Nanobody variants against a MarR family regulator

The target is a DNA-binding MarR family transcriptional regulator from Actinomycetes.

Target sequence: MAAVSKTESPPPAAGGMAEPDPMPGSIGGLLQRAFVAITTYVERGLVQAGYDISPARAGNVMRNISPEGSTIVEIARAAGVSKQAISRQAEGLERLGYVVIETSDTDRRMRIVKPTKFGLASRYVVADLYEGIEARIEERVGTADLAAFKRVIDALQDIDAGSSRE

Starting nanobody, numbered sequentially and not by an antibody scheme: QLQLVESGGGLVQAGGSLRLSCTASGSVDNMGWFRQGPGKEREFVAYIDGDDGSTYYADSVKGRFTISRDNAKNTLYLQMNSLKSEDTAVYYCAAEEKGNYGRLVWGKGTRVTVSS

The predicted pose of the binder on its target:
């Protein structure tokens, strides 16, 4: 009897997250593989909904702008990357029609990135795709395990608390 | 099934004008024009908000192109003036399908060729 399921290799996540796992089953390895799986699923769903948005082109900008607009500086700070990288990504998204880049009225060297209605609609599609992922996972592992997983993820965000010096 | 049909493309001399139309077969929200030049990625041209009618333009067409919409005819327009050779492309209409999770629907495109 032949196996009917196949695992397609997802494209590498932005930033080269597809590197081999040196410790299979570690938290780091599990998170990396889960991130790749989720972003691949979302990217496919966006394409099926008519969008050409990928983590390489969209993620740092689209995750970090407000509907009213955000400056390049604000987005760069929130995403933890350089202003130059955000500027390049925002210009690509503008060319694709998901954002508009405007010059600030108060500072002409300051650029404001504002989502278009198509850009906002893509975020709604992403939210719906995440609801679908959670429903599928809840069906497999139950509500209690999914809630526990989210608590673990929240705890991981604090792992470096208090390590910085003055 | 929602369909978008573009028309009005053709051959035009640099400096000339052309008007594109896009008729939707059903309910749409936001609508826009996109284009794909030879060997290039599809790029945004102009967008009109379905609620308040606000318009947005790519910098490369600002001041030369005007997007508008006739809700009674369910038709989107693109008036293209002062055409340049770099405006040569297949022009696509896109619309957000009303009530379908922000899904974009695309037309098959209409070709515009600007000769120098």
């Amino acid at each position: 009897m032949a196996a009917v399921s196949k695992t397609e290799s997802p494209p590498p996540a932005a930033g080269g997250m597809a590197e081999p796992d040196p410790m299979p089953g570690s938290i780091g390895g599990l998170l990396q593989r889960a991130f790749v799986a989720i972003t691949t699923y979302v990217e496919r769903g966006l394409v099926q909904a008519g969008y050409d948005i990928s983590p390489a082109r969209a993620g740092n900008v689209m995750r970090n702008i407000s509907p009213e607009g955000s400056t390049i500086v604000e987005i760069a700070r929130a995403a933890g990357v350089s202003k130059q990288a955000i500027s390049r990504q925002a210009e690509g998204l503008e060319r694709l029609g998901y954002v508009v880049i405007e010059t600030s009225d108060t500072d002409r060297r300051m650029r404001i990135v504002k989502p278009t209605k198509f850009g906002l609609a893509s975020r709604y599609v992403v939210a719906d795709l995440y609801e679908g992922i959670e429903a599928r996972i809840e069906e497999r592992v139950g509500t209690a395990d999914l809630a526990a997983f989210k608590r673990v993820i929240d705890a991981l965000q604090d792992i470096d608390a208090g390590s910085s010096r003055e | 099934q929602l369909q978008l049909v573009e028309s009005g493309g053709g051959l035009v001399q640099a400096g000339g004008s052309l008007r594109l139309s896009c008729t939707a077969s059903g309910s749409v929200d936001n609508m826009g024009w996109f284009r794909q030049g030879p060997g290039k990625e599809r790029e945004f041209v102009a967008y009109i908000d379905g609620d308040d009618g606000s318009t947005y333009y790519a910098d490369s067409v600002k001041g030369r192109f005007t997007i508008s919409r006739d809700n009674a005819k369910n038709t989107l327009y693109l008036q293209m003036n002062s055409l340049k050779s770099e405006d040569t492309a297949v022009y696509y209409c896109a619309a957000e399908e009303k009530g379908n999770y922000g899904r974009l629907v695309w037309g098959k495109g209409t070709r515009v060729t600007v000769s120098s």

All structures and binding changes here are computed predictions, not measurements.

The first mutant, Met31→Arg + Leu104→Ile, ranks far lower than its parent, the starting nanobody. In the parent, binder Met31 grazes target Phe118, while binder Leu104 lies against target Gly50, Tyr51 and Phe118 and shares a backbone hydrogen bond with target Ala49. The mutant cannot be placed reliably on the target, so its contacts do not say which swap is responsible. The parent stays, as it does until a mutant outranks it.

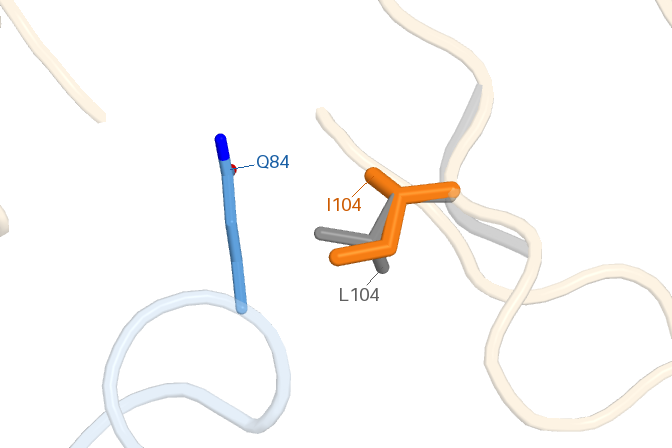
Leu104→Ile with target Gln84, the parent overlaid on the mutant's pose, showing the old side chain in gray, the new in orange and the target in blue. Only one of the repeated predictions is pictured each time, with dashes for its possible hydrogen bonds; only those that persist from model to model count as bonds in the text.

Gly32→Tyr + Asp49→Glu is predicted to be strongly deleterious. Binder Gly32 sits just within reach of target Phe118, and binder Asp49 forms a salt bridge with target Lys117. No dependable pose emerges for the mutant. A tyrosine ring might crowd the phenylalanine, or the longer glutamate might misplace its charge, and this pair cannot separate the two.

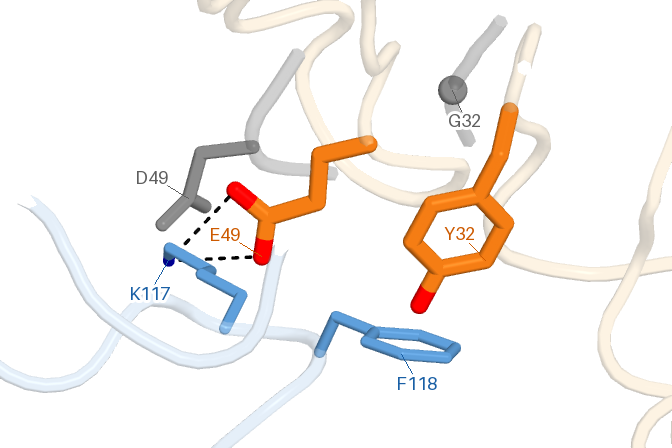
Gly32→Tyr + Asp49→Glu, shown with target Lys117 and Phe118.

Gly32→Ile on its own is predicted to impair binding. The glycine's light touch on target Phe118 gives way to an uncertain binding mode. A hydrophobic side chain often suits an aromatic neighbor, but there may simply be no room here for a branched one.

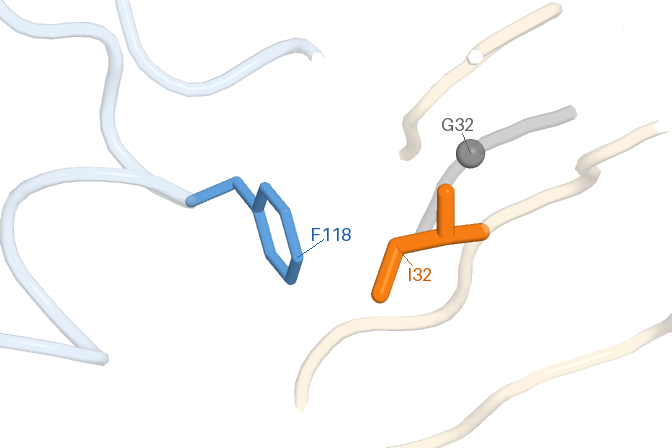
Gly32→Ile beside target Phe118.

Arg103→Tyr is predicted to be neutral and is not kept. The binder's arginine donates a hydrogen bond to the backbone of target Gln48, whereas the tyrosine rests against target Ala49 and Val125. Binder Tyr101 also loses its contact with target Tyr124, so gains and losses plausibly cancel.

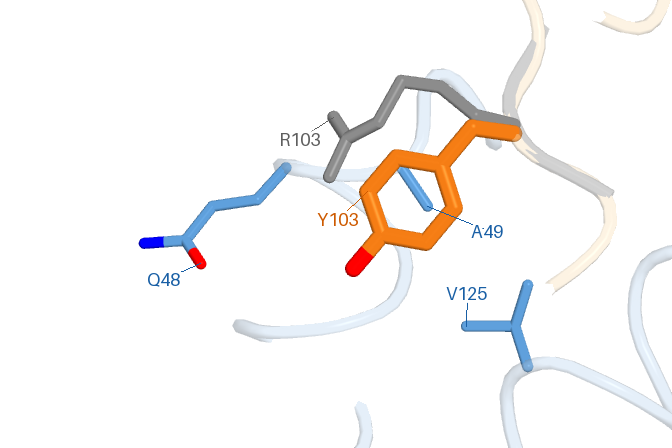
Arg103→Tyr with target Gln48, Ala49 and Val125.

With Gly32→Glu, the nanobody ranks far lower than the parent. Its position on the target becomes unreliable. In the parent's arrangement, glutamate would bring both bulk and charge next to target Phe118, and the cost of shielding that charge from water may be why it fares worse than isoleucine.

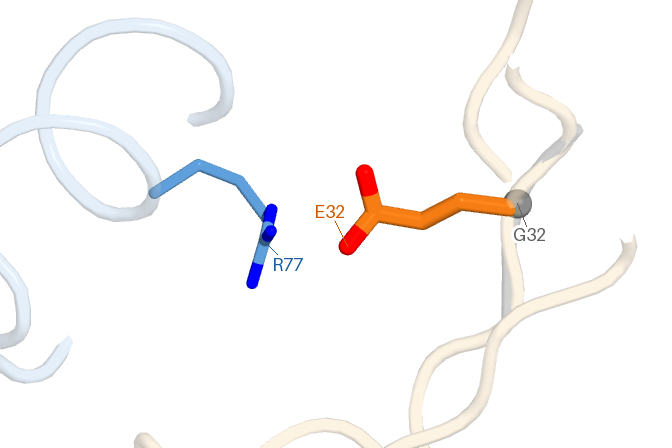
Gly32→Glu with target Arg77, the parent overlaid on the mutant's pose.

Tyr56→Glu + Gly102→Trp is predicted to be very harmful. In the parent, binder Tyr56 leans on target Val100, and the backbone of binder Gly102 hydrogen-bonds to target Tyr51. One swap puts a charge in place of a hydrophobic contact, and the other adds a large ring where the backbone runs close to the target. Without a trustworthy mutant structure, either could be at fault.

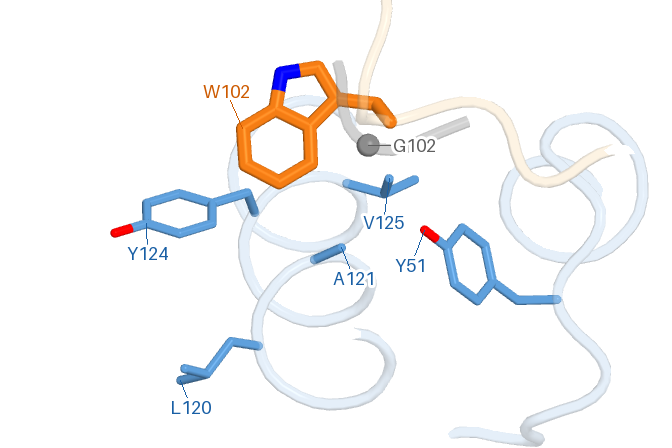
Gly102→Trp among target Tyr51, Leu120, Ala121, Tyr124 and Val125.

Asp49→Gln is predicted to impair binding severely. Glutamine can form hydrogen bonds, but it is longer than aspartate and lacks the charge for the salt bridge to target Lys117. The mutant has no well-defined pose, which suggests that this charge pair helps hold the nanobody in place.

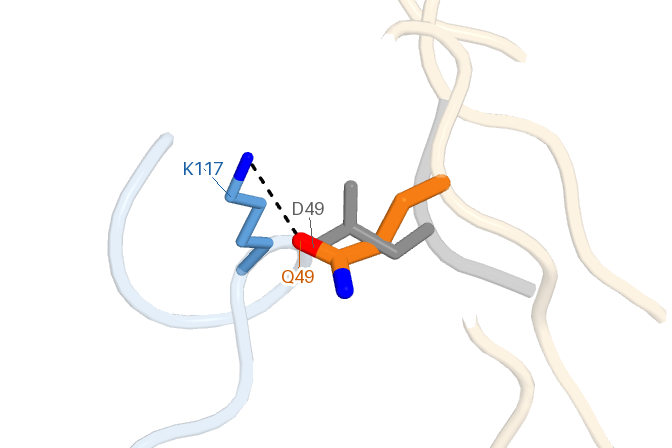
Asp49→Gln next to target Lys117.

The double swap Asp51→Ser + Leu104→His ranks far lower. It removes the binder's other salt bridge to target Lys117, from Asp51, and puts a polar ring where leucine meets target Gly50, Tyr51 and Phe118. Both changes could be costly, but the modelled complex is too uncertain to apportion the loss.

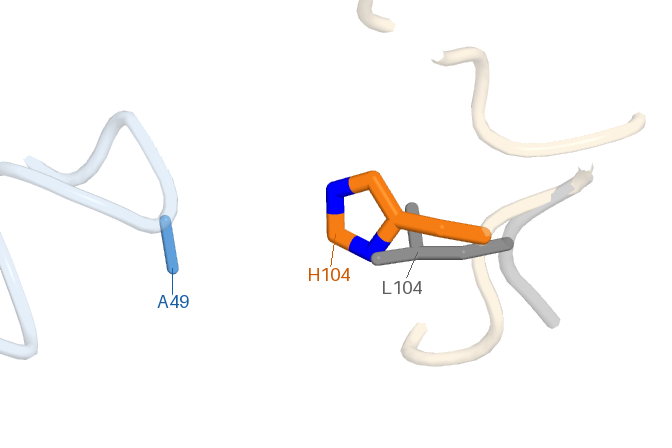
Leu104→His with target Ala49, the parent overlaid on the mutant's pose.

Tyr56→Val is predicted to be deleterious. The binder's tyrosine reaches target Val100, and valine, though hydrophobic, may be too short to do so. Losing the ring is common to this swap and the earlier glutamate, but the mutant's placement is doubtful and the explanation remains a guess.

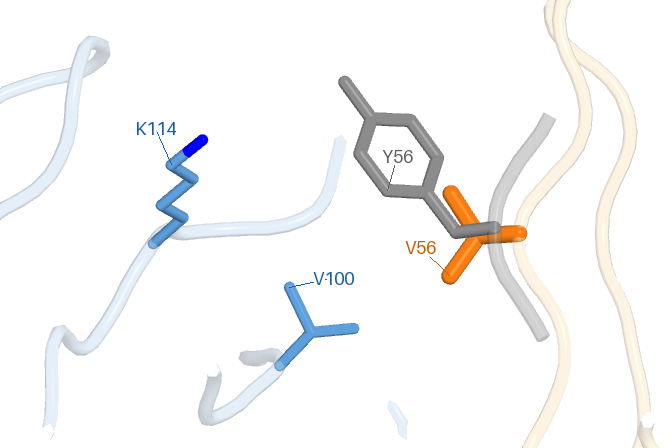
Tyr56→Val with target Val100 and Lys114.

Gly102→Pro is predicted to improve binding, and this mutant becomes the parent. The glycine's backbone hydrogen bond to target Tyr51 is replaced by proline contacts with target Ala121 and Val125. Elsewhere, binder Glu96 now meets target Phe118, and binder Tyr101 shifts from target Tyr124 to Val125. A compact nonpolar ring probably suits these small helix residues, where tryptophan may have been too large, and proline could also stiffen the binder's loop.

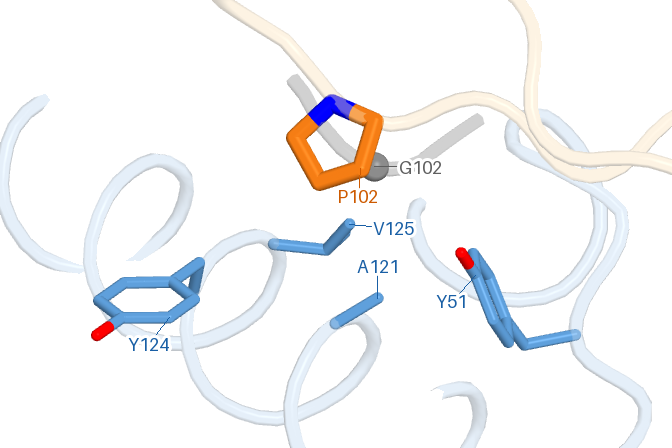
Gly102→Pro with target Tyr51, Ala121, Tyr124 and Val125.

Asn30→Thr ranks higher than the new parent and is carried forward. Both the old and new side chains lie against target Lys117 and Phe118, so the contacts alone do not explain the gain. Threonine's methyl group may be a better match than an amide for the aromatic ring and the lysine's hydrocarbon stem.

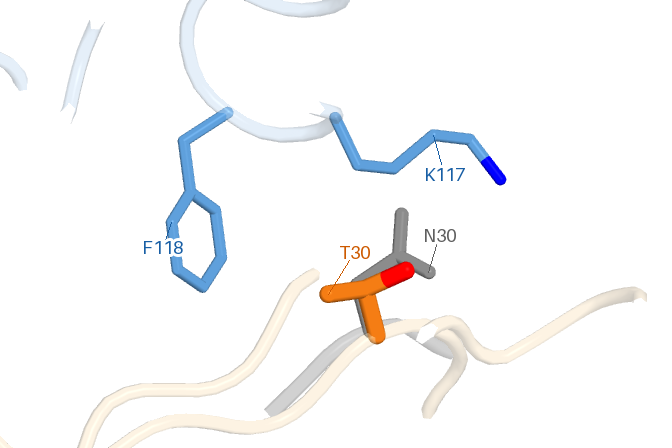
Asn30→Thr beside target Lys117 and Phe118.

Shortening an acidic side chain with Glu96→Asp is predicted to be harmful. Binder residue 96 still touches target Phe118, and binder Asp49 even gains packing against target Lys117, so no lost contact accounts for the result. Possibly the shorter side chain offers the ring less nonpolar surface while still holding a charge nearby.

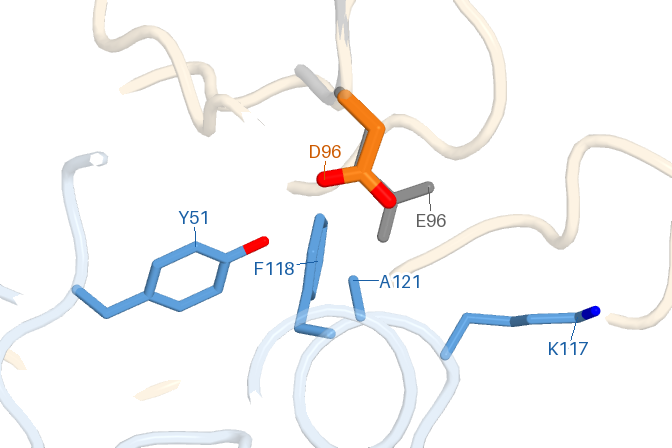
Glu96→Asp with target Tyr51, Lys117, Phe118 and Ala121.

Leu104→Ile, this time alone, ranks lower. Isoleucine keeps the backbone hydrogen bond with target Ala49 and the contacts with target Gly50, Tyr51 and Phe118. Binder Asp49 settles against target Lys117, but binder Glu96 loses touch with Phe118. Moving the branch point nearer the backbone may disturb the fit around that ring, which would mean that shape matters here as well as hydrophobicity.

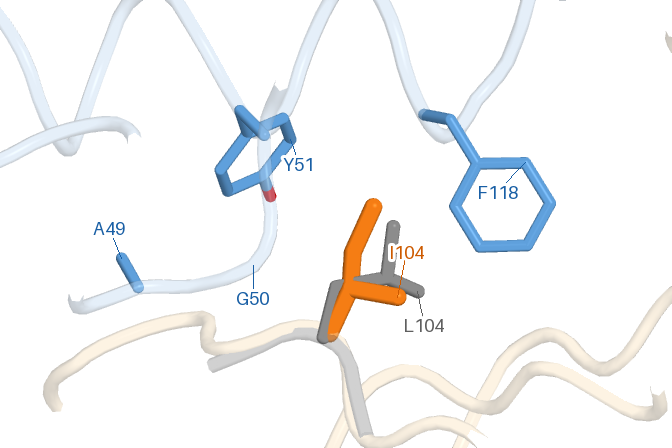
Leu104→Ile with target Ala49, Gly50, Tyr51 and Phe118.

For Thr30→Pro + Tyr47→Asp, the predicted effect is strongly deleterious. Binder Tyr47 spans target Thr116, Lys117 and Phe118 and hydrogen-bonds to the lysine's backbone, while binder Thr30 touches the same lysine and phenylalanine. The mutant yields no credible complex. Aspartate would give up the broad aromatic surface and proline could distort the backbone, but neither swap is tested alone.

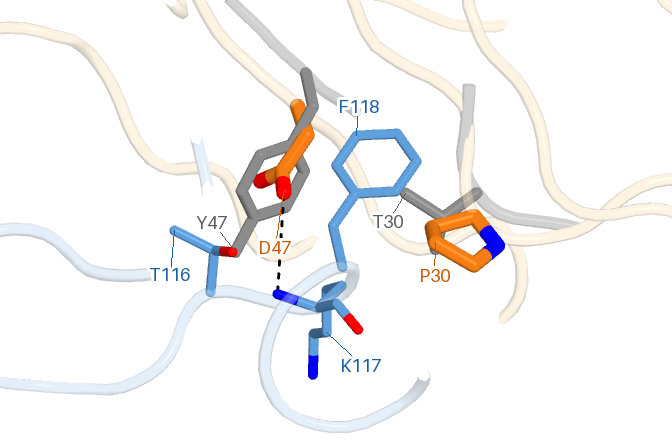
Thr30→Pro + Tyr47→Asp with target Thr116, Lys117 and Phe118.

Gly32→His ranks far lower than the parent. Where glycine just brushes target Phe118, histidine leaves the pose unresolved. Every mutant with a side chain here, whether aliphatic, acidic or aromatic, has lost ground, so the likeliest reading is that glycine leaves space the target's ring needs.

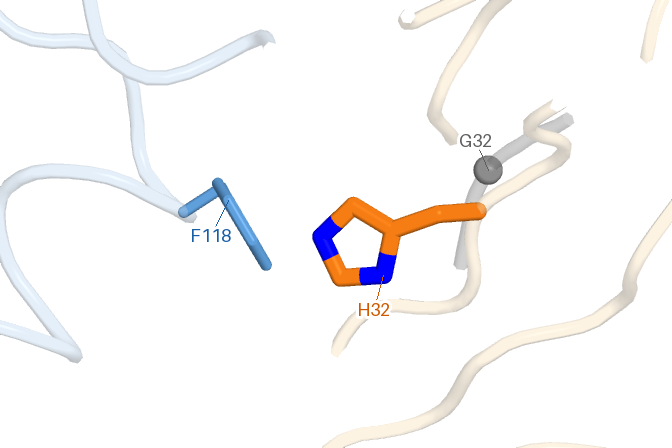
Gly32→His beside target Phe118.

Glu96→Leu + Tyr101→Arg is predicted to be beneficial, and both swaps pass into the parent. Binder Leu96 extends the glutamate's contact with target Phe118 to target Lys117 and Ala121. At binder position 101, a tyrosine touching target Ala49, Val125 and Asp128 becomes an arginine that lies against Asp128 and forms a salt bridge with it. Binder Asp49 also gains packing with target Lys117, while binder Pro102 loses target Val125. The gain could come from the wider hydrophobic contact, the new charge pair or both.

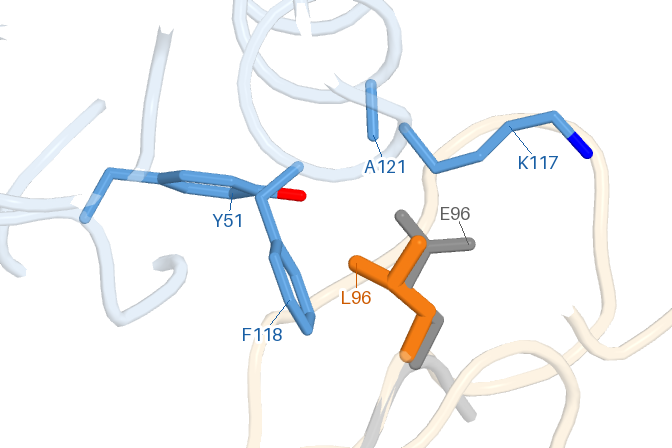
Glu96→Leu with target Tyr51, Lys117, Phe118 and Ala121.

Arg101→Lys is predicted to be harmless but no improvement, so arginine stays. Lysine preserves the salt bridge to target Asp128 without the arginine's packing against it, which suggests that this packing adds little.

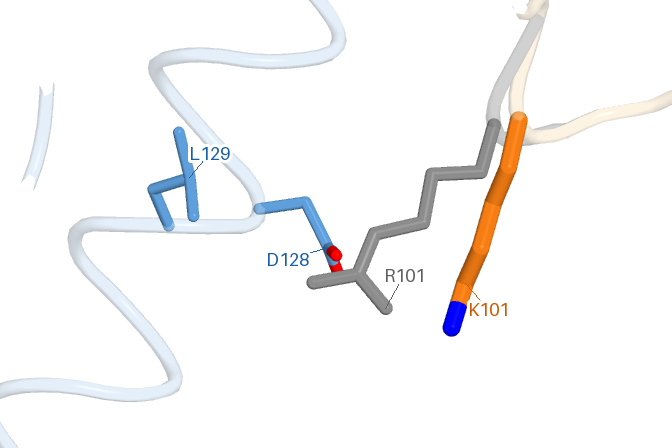
Arg101→Lys with target Asp128 and Leu129.

Arg101→Tyr + Arg103→Asn is predicted to be helpful, and the mutant replaces the parent. The restored binder Tyr101 gives up the salt bridge and lies along target Tyr124, Val125 and Asp128, and binder Pro102 regains target Val125. Binder Arg103 was by now only skimming target Gln48, Ala49 and Tyr51, and asparagine is similarly marginal beside the latter two. Broader coverage of the helix may outweigh the lost charge pair, although removing a long, little-used arginine at 103 could also contribute.

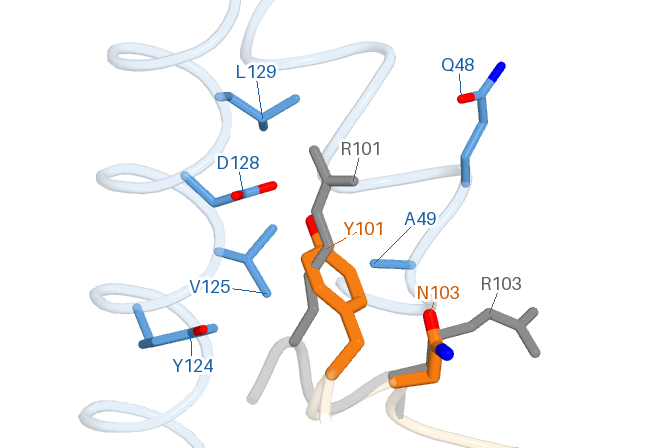
Arg101→Tyr + Arg103→Asn with target Gln48, Ala49, Tyr124, Val125, Asp128 and Leu129.

That mutant is the best design overall. It differs from the start by Asn30→Thr + Glu96→Leu + Gly102→Pro + Arg103→Asn, ranks far higher, and has a confidently predicted interface.

Final sequence: QLQLVESGGGLVQAGGSLRLSCTASGSVDTMGWFRQGPGKEREFVAYIDGDDGSTYYADSVKGRFTISRDNAKNTLYLQMNSLKSEDTAVYYCAALEKGNYPNLVWGKGTRVTVSS

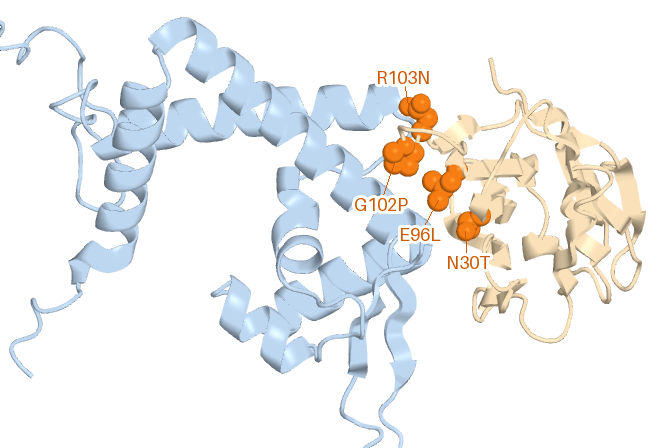
The whole final complex, with the target in pale blue, the binder in pale orange and the side chains that differ from the start as orange spheres.

The predictions favor a binder built around target Lys117 and Phe118. The phenylalanine is met by largely nonpolar surfaces from binder Thr30, Phe34, Tyr47, Leu96 and Leu104, with Gly32 apparently leaving it room. The lysine pairs with binder Asp49 and Asp51, and the evidence is firmer for Asp49, which is changed on its own. Leu96 fits this picture, although its benefit is never isolated.

Along the target helix from Ala121 to Asp128, the favored residues are a compact proline at binder position 102 and a tyrosine at 101, the latter in combination with Asn103. Arginine or lysine at 101 can instead pair with target Asp128, and position 103 seems fairly tolerant. Binder Phe44, Leu104 and Trp106 hydrogen-bond to the target backbone at Arg95, Ala49 and Gly50, respectively. The final model also shows a hydrogen bond from the backbone of binder Pro102 to target Tyr51, and an untested salt bridge from binder Arg42 to target Asp52.

On the binder, the predictions argue against adding bulk at 32, neutralizing 49, shortening the acid at 96 or replacing Leu104, even with its isomer. They also favor keeping Tyr56, although its contact with target Val100 does not appear in the final interface, and, more tentatively, Tyr47. What they reward is close nonpolar packing around target Phe118 and the adjoining helix, with short acidic side chains facing target Lys117.